# Reshaping a minibinder against RodA

The target is a sequence from the bacterial rod shape-determining protein RodA, possibly a single domain. Its site is made almost entirely of loops, which meet a five-stranded, 64-residue minibinder.

Target sequence: MVETESTSLREASADGARSFIVSPADGATVSGPFQVVFGLEGMDVSPAGEAKEFAGHHHLLIDVEEMPNFEMPIPADDNHRHFGAAQTETMLELAPGTHTLQLLLGNYIHVPHNPAVYSEKITITVTE

Starting binder: DEDYYLLQLPPDVYEDENGDINFIFYFLFFYKDGTVIIIILRIKIDKNGNITEEIKERTLKLKQ

A model of the two together, with the target as the first chain:
């Protein structure tokens, strides 16, 4: 028995924690495979699997209208991609059309912090 | 006390700062009384092919 006093799977986020998409910009037009760069202030980006205070890893939400349940691990699928090696960027290839992107920080077991640390949602246009 | 819901998270695979390859497996056991047992299995392979295992267990009590 390791710990019995937590009231939630969520861990505290740091005061002033700020998540943001460095690029592309909201409203950007991109083509082919394009880079997404993840920003984080006030907390550390750390690999999944080991609990670390005021740390987490990025999850990229693609075309997700509603945030997932913050009390449970963030889904892992084509629309919820996690970056458990503490990556701060990725290459993305999406079908032509409009898409939304948003970041959500997850703790060592992929559960959002409390308060949740997430970016603004941006809209991009993907061309051939 | 034996009634639980098992949630197995997708595994993680990554290379750490030492160049070792890590495989992480996650098992969350949710019990009716609000107990959650978290088992994390880490398998690490170094550049020489040596394999180590680490199992960490955490127990949380979710309150209503």
């Amino acid at each position: 028995m390791v710990e019995t006093e937590s009231t939630s799977l969520r861990e505290a986020s740091a005061d002033g924690a700020r998540s943001f998409i460095v690029s592309p910009a909201d409203g950007a037009t991109v083509s082919g495979p394009f880079q997404v760069v993840f920003g984080l202030e006030g907390m550390d980006v750390s690999p999944a699997g080991e609990a670390k205070e005021f740390a987490g890893h990025h999850h990229l939400l693609i075309d997700v209208e509603e945030m997932p349940n913050f009390e449970m691990p963030i889904p892992a699928d084509d629309n919820h991609r996690h970056f458990g090696a503490a990556q701060t960027e990725t290459m993305l290839e999406l079908a032509p059309g409009t898409h939304t992107l948003q970041l959500l920080l997850g703790n060592y077991i992929h559960v959002p912090h409390n308060p949740a640390v997430y970016s603004e949602k941006i809209t991009i246009t993907v061309t051939e | 006390d034996e009634d639980y819901y098992l949630l197995q998270l997708p595994p993680d695979v990554y290379e750490d700062e030492n160049g070792d390859i890590n495989f992480i497996f996650y098992f969350l056991f949710f019990y009716k009384d609000g107990t959650v047992i978290i088992i994390i299995l880490r398998i690490k392979i170094d550049k020489n092919g040596n394999i180590t295992e680490e199992i960490k267990e955490r127990t949380l009590k979710l309150k209503q």

All structures and outcomes here are model predictions, plausible but untested by experiment. Every swap is in the binder, and each mutant is compared with the reference, the best design so far. Swaps carry forward only when a mutant becomes the reference.

## The sheet face and the target's Ile109

Problem: What happens if we change leucine 28 to glutamine, isoleucine 38 to valine, arginine 42 to methionine and leucine 62 to phenylalanine?

Solution: The mutant ranks far lower, and the model cannot place it reliably. Binder Leu28 lay near target Leu9 and Pro73, nonpolar surroundings that may disfavor glutamine. With four swaps, the cause stays open.

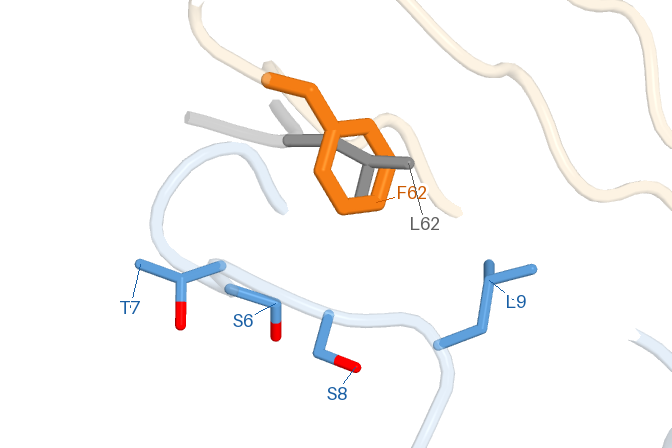
Leucine 62 to phenylalanine, overlaid on the earlier pose beside target Ser6 to Leu9, with the old side chain gray, the new one orange and the target blue. The close-ups each come from a single predicted structure, whose polar contacts are dashed; only those that persist from model to model count as bonds in the text.

Problem: How about leucine 9 to isoleucine, tyrosine 26 to alanine, isoleucine 38 to leucine and lysine 61 to serine?

Solution: Predicted affinity decreases. Binder Tyr26, on strand 3, lay against target Gly49 and Ile109 and hydrogen-bonded to the Gly49 backbone; alanine reaches neither. The other three positions still touch the target, so the lost bulk is a reasonable suspect.

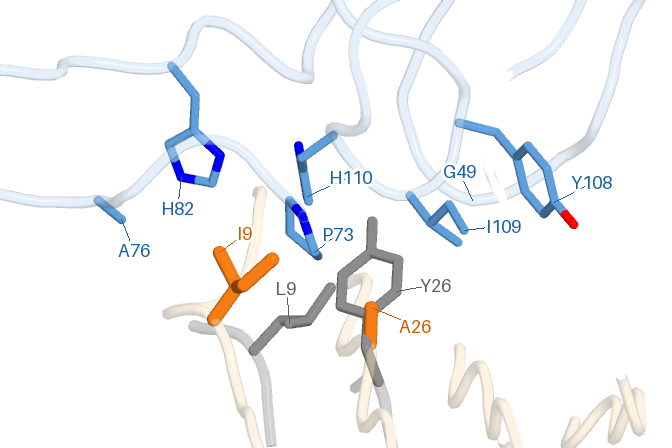
Leucine 9 to isoleucine and tyrosine 26 to alanine, with target Gly49, Pro73, Ile109 and His110.

Problem: What do aspartate 20 to asparagine and isoleucine 38 to valine do?

Solution: The pair is predicted to be neutral. Binder position 20 has no lasting target contact either way. Val38, one carbon shorter, only grazes target Ile109, so a snug fit there seems dispensable.

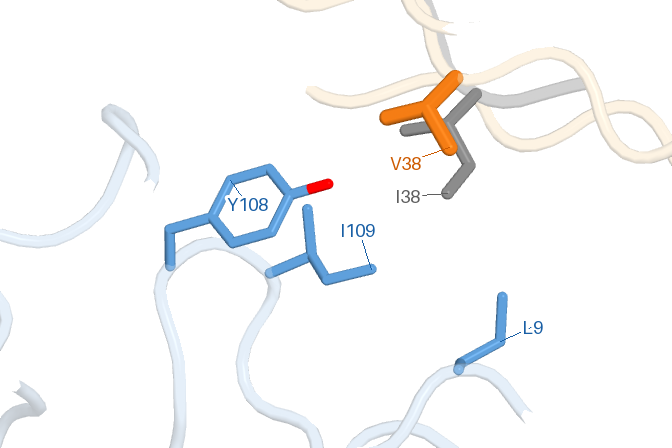
Isoleucine 38 to valine, with target Leu9, Tyr108 and Ile109.

## Strand 5 and the neighboring sheet

Problem: Suppose we change threonine 59 to valine and leucine 60 to valine, both on strand 5. How does the mutant rank?

Solution: It ranks higher and becomes the reference. Binder Leu60 touched target Ser6 and Leu9, whereas Val60 lies along all four residues from Ser6 to Leu9. Position 59 loses a backbone hydrogen bond to target Thr4. Valine favors strand geometry and may seat this edge better, though the swaps are not separated here.

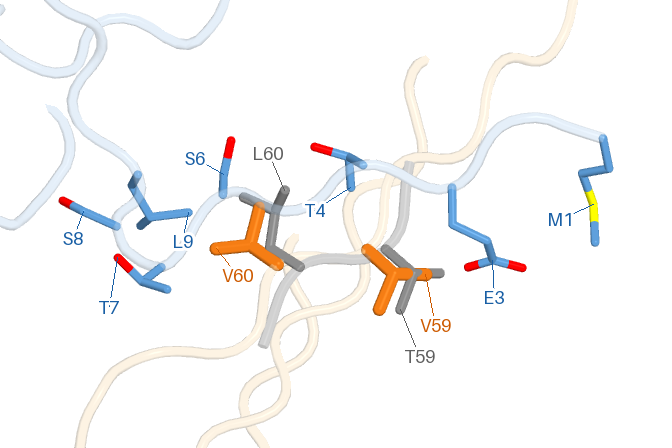
Leucine 60 to valine and threonine 59 to valine, with target Thr4 and Ser6 to Leu9.

Problem: What follows from isoleucine 24 to tryptophan with isoleucine 38 to leucine?

Solution: The ranking hardly moves. Binder Trp24 keeps target Gly49 and adds Glu50, while Leu38 still meets Ile109. Elsewhere, binder Val36 loses target Leu9. The larger ring fits but brings no evident net benefit.

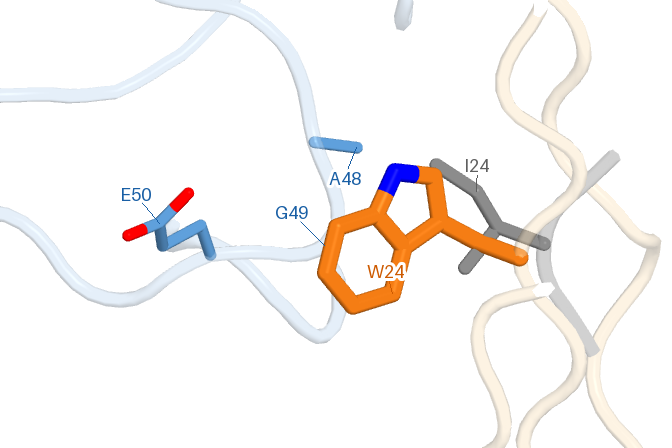
Isoleucine 24 to tryptophan, with target Ala48, Gly49 and Glu50.

## The target's histidines and Gly49 loop

Problem: What is the effect of aspartate 12 to lysine plus leucine 28 to isoleucine?

Solution: The predicted effect is strongly negative, and no dependable complex emerges. Binder Asp12, on strand 2, hydrogen-bonded to target His82 and His110. A carboxylate can accept bonds from both rings, while lysine's long, positive side chain cannot. That may explain the result, though Ile28 could contribute.

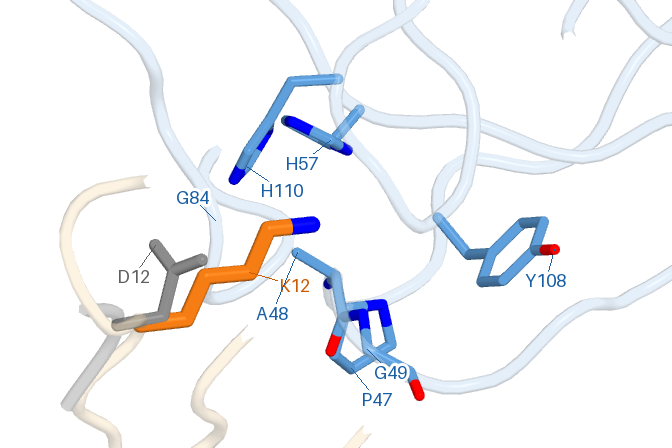
Aspartate 12 to lysine, overlaid on the earlier pose near target Ala48, His57, Gly84 and His110.

Problem: And aspartate 12 to glutamate, with isoleucine 40 to phenylalanine, arginine 42 to tryptophan and lysine 61 to glutamate?

Solution: This mutant ranks far lower. Binder Glu12 keeps the bond to target His82 but loses His110, suggesting that length matters as well as charge. Trp42 gives up a salt bridge to target Glu50, and Glu61 brings like charge near target Glu5. Phe40 adds contact with target Ile109, evidently without compensating.

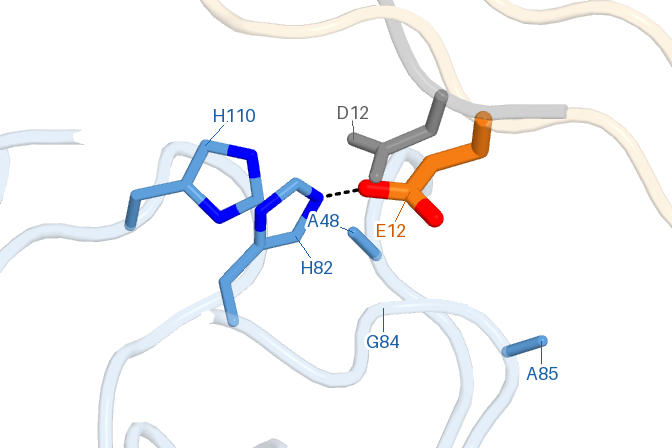
Aspartate 12 to glutamate, with target Ala48, His82, Gly84 and His110.

Problem: Where do isoleucine 24 to valine, tyrosine 26 to isoleucine, threonine 52 to serine and lysine 63 to proline leave us?

Solution: About level with the reference. Binder Ile26 loses target Gly49 but, unlike alanine earlier, retains Ile109. Nonpolar bulk may therefore matter more here than the hydroxyl. Val24 and Pro63 only brush the target, and position 52 stays clear of it.

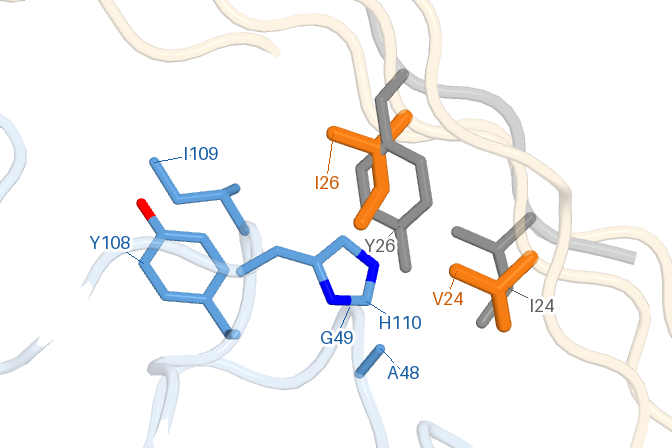
Tyrosine 26 to isoleucine and isoleucine 24 to valine, with target Ala48, Gly49 and Ile109.

Problem: Next come proline 10 to leucine, aspartate 12 to asparagine, isoleucine 24 to valine and lysine 56 to proline. What should we expect?

Solution: Predicted affinity decreases sharply, leaving no trustworthy pose. Asparagine matches the size of binder Asp12 but lacks its charge. However, Leu10 replaces a rigid loop residue that touched target Ala76, and Pro56 removes the partner of target Glu50 and may disrupt strand 5.

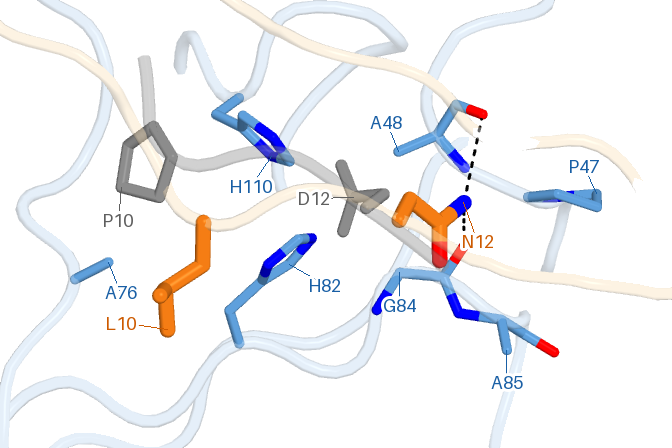
Aspartate 12 to asparagine and proline 10 to leucine, with target Ala76, His82 and His110.

Problem: What if we change isoleucine 24 to valine, isoleucine 40 to valine, glutamate 57 to lysine and valine 59 to threonine?

Solution: The set is predicted to be neutral. Binder Val40 still meets target Tyr108, and the salt bridge from binder Lys56 to target Glu50 disappears at no apparent cost. Since restoring Thr59 is tolerated too, Val60 looks the likelier source of the earlier gain.

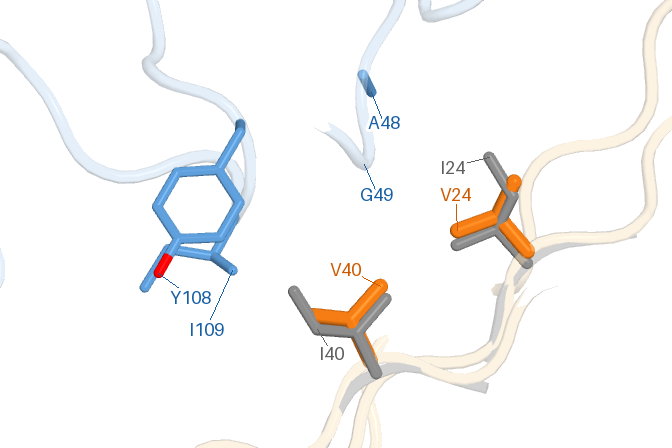
Isoleucine 40 to valine and isoleucine 24 to valine, with target Gly49 and Tyr108.

Problem: How does the binder fare with proline 10 to tryptophan, aspartate 12 to glutamine, isoleucine 38 to tyrosine and lysine 56 to histidine?

Solution: The combination is predicted to be highly deleterious, and its placement is uncertain. Two new bulky rings may crowd target Ala76 and Ile109. Still, lysine, glutamate, asparagine and glutamine at binder position 12 all accompany large drops, which implicates losing Asp12 without isolating it.

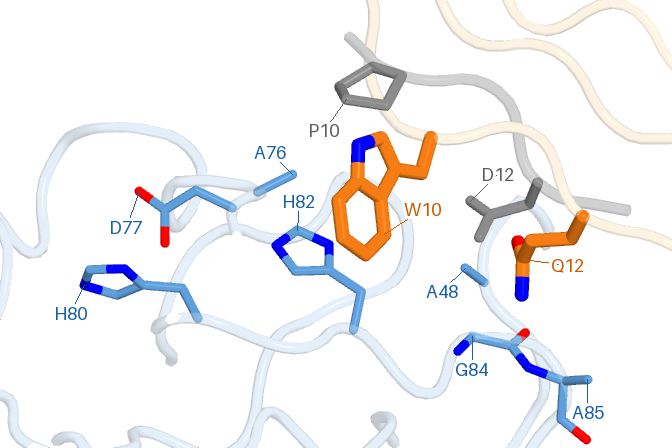
Aspartate 12 to glutamine and proline 10 to tryptophan, with target Ala76, His82 and Gly84.

Problem: What comes of tyrosine 14 to tryptophan and valine 59 to alanine?

Solution: The mutant ranks much lower. Binder Tyr14 rested on target Pro47 and Ala85 and hydrogen-bonded to the Ala48 backbone; Trp14 holds none of these steadily. Ala59 gains backbone bonds to target Val2 and Thr4, so the disturbance on strand 2 is the more plausible cause.

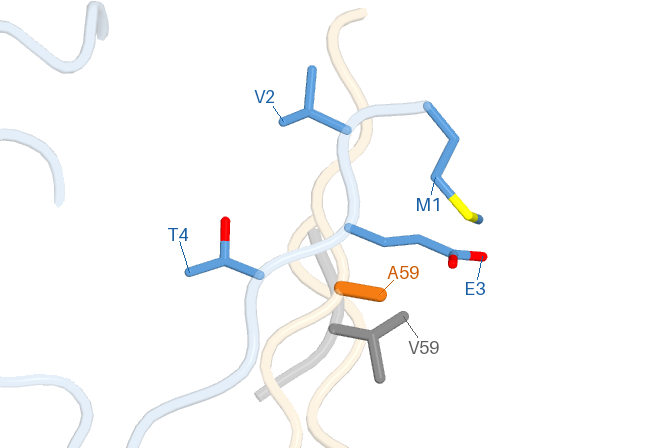
Valine 59 to alanine, with target Met1 to Thr4.

## The center and rim of the sheet

Problem: Consider phenylalanine 23 to isoleucine, isoleucine 24 to valine, leucine 28 to phenylalanine and isoleucine 38 to valine. What changes?

Solution: Predicted affinity increases, and this mutant becomes the reference. Binder Leu28 only skimmed target Leu9 and Pro73, whereas Phe28 presses against both and reaches Ile109. Its ring plausibly fills a nonpolar gap. Position 23 has no stable target contact, and both valines appeared in neutral mutants, so Phe28 is the leading explanation, though untested alone.

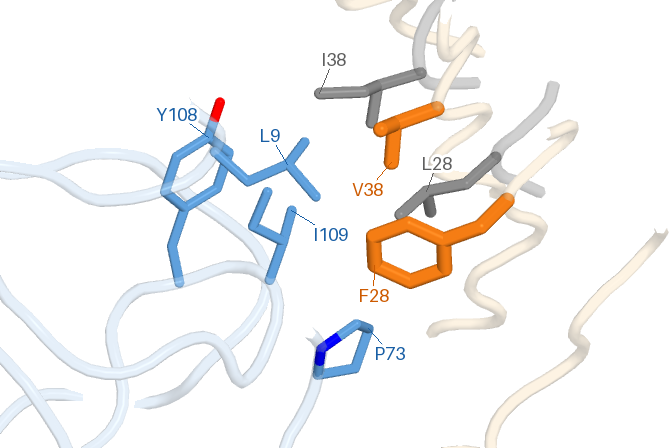
Leucine 28 to phenylalanine and isoleucine 38 to valine, with target Leu9, Pro73 and Ile109.

Problem: What do lysine 44 to isoleucine and threonine 52 to serine contribute?

Solution: The predicted effect is negligible. Neither binder position engages the target before or after. Binder Arg58 loses a hydrogen bond to target Ser6, apparently without consequence.

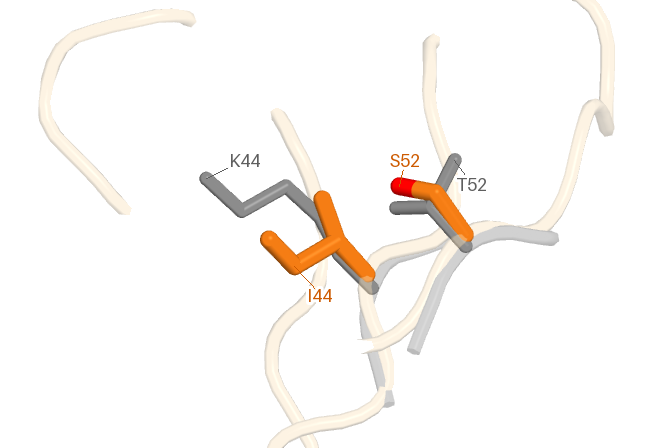
Lysine 44 to isoleucine and threonine 52 to serine, with no target residue close enough to draw.

Problem: How about tyrosine 14 to tryptophan, valine 24 to isoleucine, phenylalanine 30 to leucine and arginine 42 to asparagine?

Solution: The predicted effect is negative. Binder Trp14 keeps target Pro47 and Ala85 this time, so lost packing there cannot explain both drops with tryptophan. Leu30 still touches target Met72, and Ile24 regains Gly49. The shorter Asn42 loses arginine's hydrogen bond to the target Gly49 backbone, which may contribute.

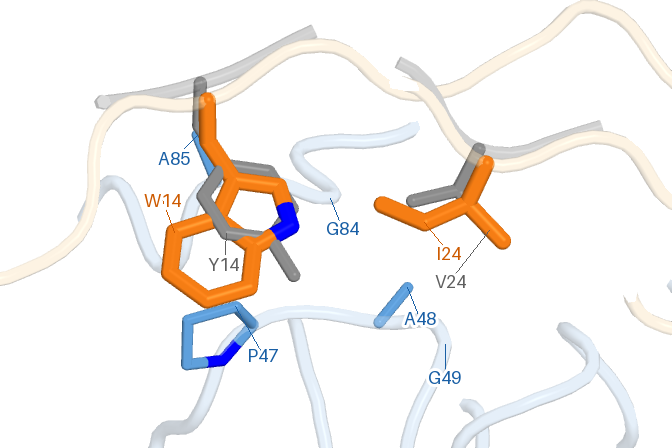
Tyrosine 14 to tryptophan and valine 24 to isoleucine, with target Pro47, Gly49 and Ala85.

Problem: What results from phenylalanine 30 to glycine, valine 36 to arginine, arginine 58 to lysine and leucine 62 to glutamine?

Solution: The mutant ranks lower. Binder Arg58 hydrogen-bonded to target Ser6 and the backbone of Ser8 and Leu9, and paired with Glu11. Lysine, lacking the branched guanidinium group, keeps only contact with Leu9. Gly30 loses target Met72, and binder Asp12 loses target His82. A new salt bridge from Arg36 to target Glu71 apparently cannot offset these losses.

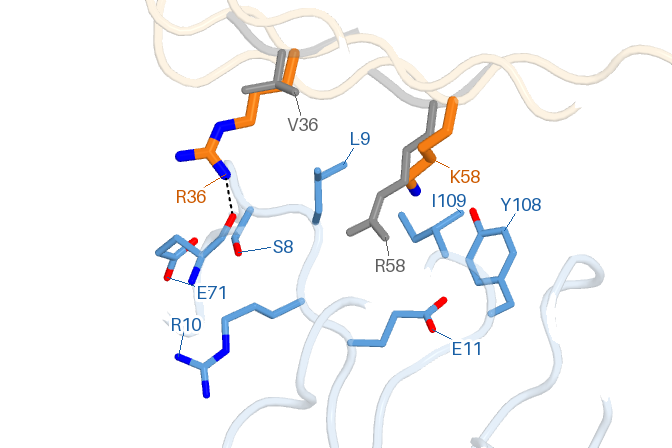
Arginine 58 to lysine and valine 36 to arginine, with target Ser8, Leu9, Glu11 and Glu71.

Problem: What is the effect of tyrosine 5 to glutamate and glutamate 54 to lysine?

Solution: The ranking is essentially unchanged. Neither binder position makes a persistent target contact, which probably explains why the altered charges matter so little.

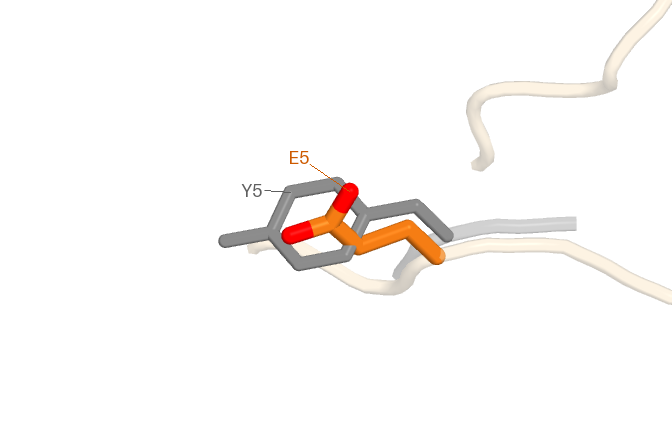
Tyrosine 5 to glutamate, with no target residue near enough to show.

## The whole interface

The best design carries six swaps: phenylalanine 23 to isoleucine, isoleucine 24 to valine, leucine 28 to phenylalanine, isoleucine 38 to valine, threonine 59 to valine and leucine 60 to valine. It ranks far higher than the start, with a confidently predicted interface.

Final binder: DEDYYLLQLPPDVYEDENGDINIVFYFFFFYKDGTVIVIILRIKIDKNGNITEEIKERVVKLKQ

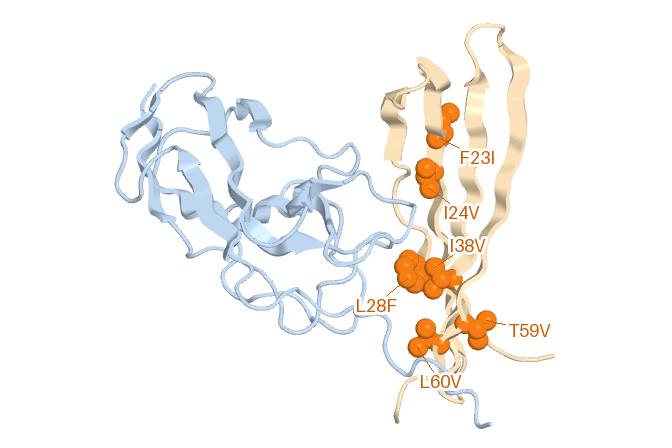
The final complex, with the target pale blue, the binder pale orange and side chains that differ from the start as orange spheres.

The predictions favor a nonpolar center: binder Phe28 across target Leu9, Pro73 and Ile109, a sizable side chain at 26, and aliphatic residues at 38 and 40. On one side, they favor the short, acidic Asp12 between target His82 and His110, flanked by Pro10 and Tyr14. On the other, they favor Val60 along target Ser6 to Leu9, Arg58 bonding to that segment and Glu11, and Phe30 against Met72. Binder Arg42 adds a bond to the target Gly49 backbone.

Position 24 tolerates varied nonpolar sizes, and swaps away from the interface show little effect. Although the evidence comes from combined swaps, the predictions argue against replacing Asp12 or Arg42, tryptophan at 14, lysine at 58, and cutting 26 or 30 down to a minimal side chain.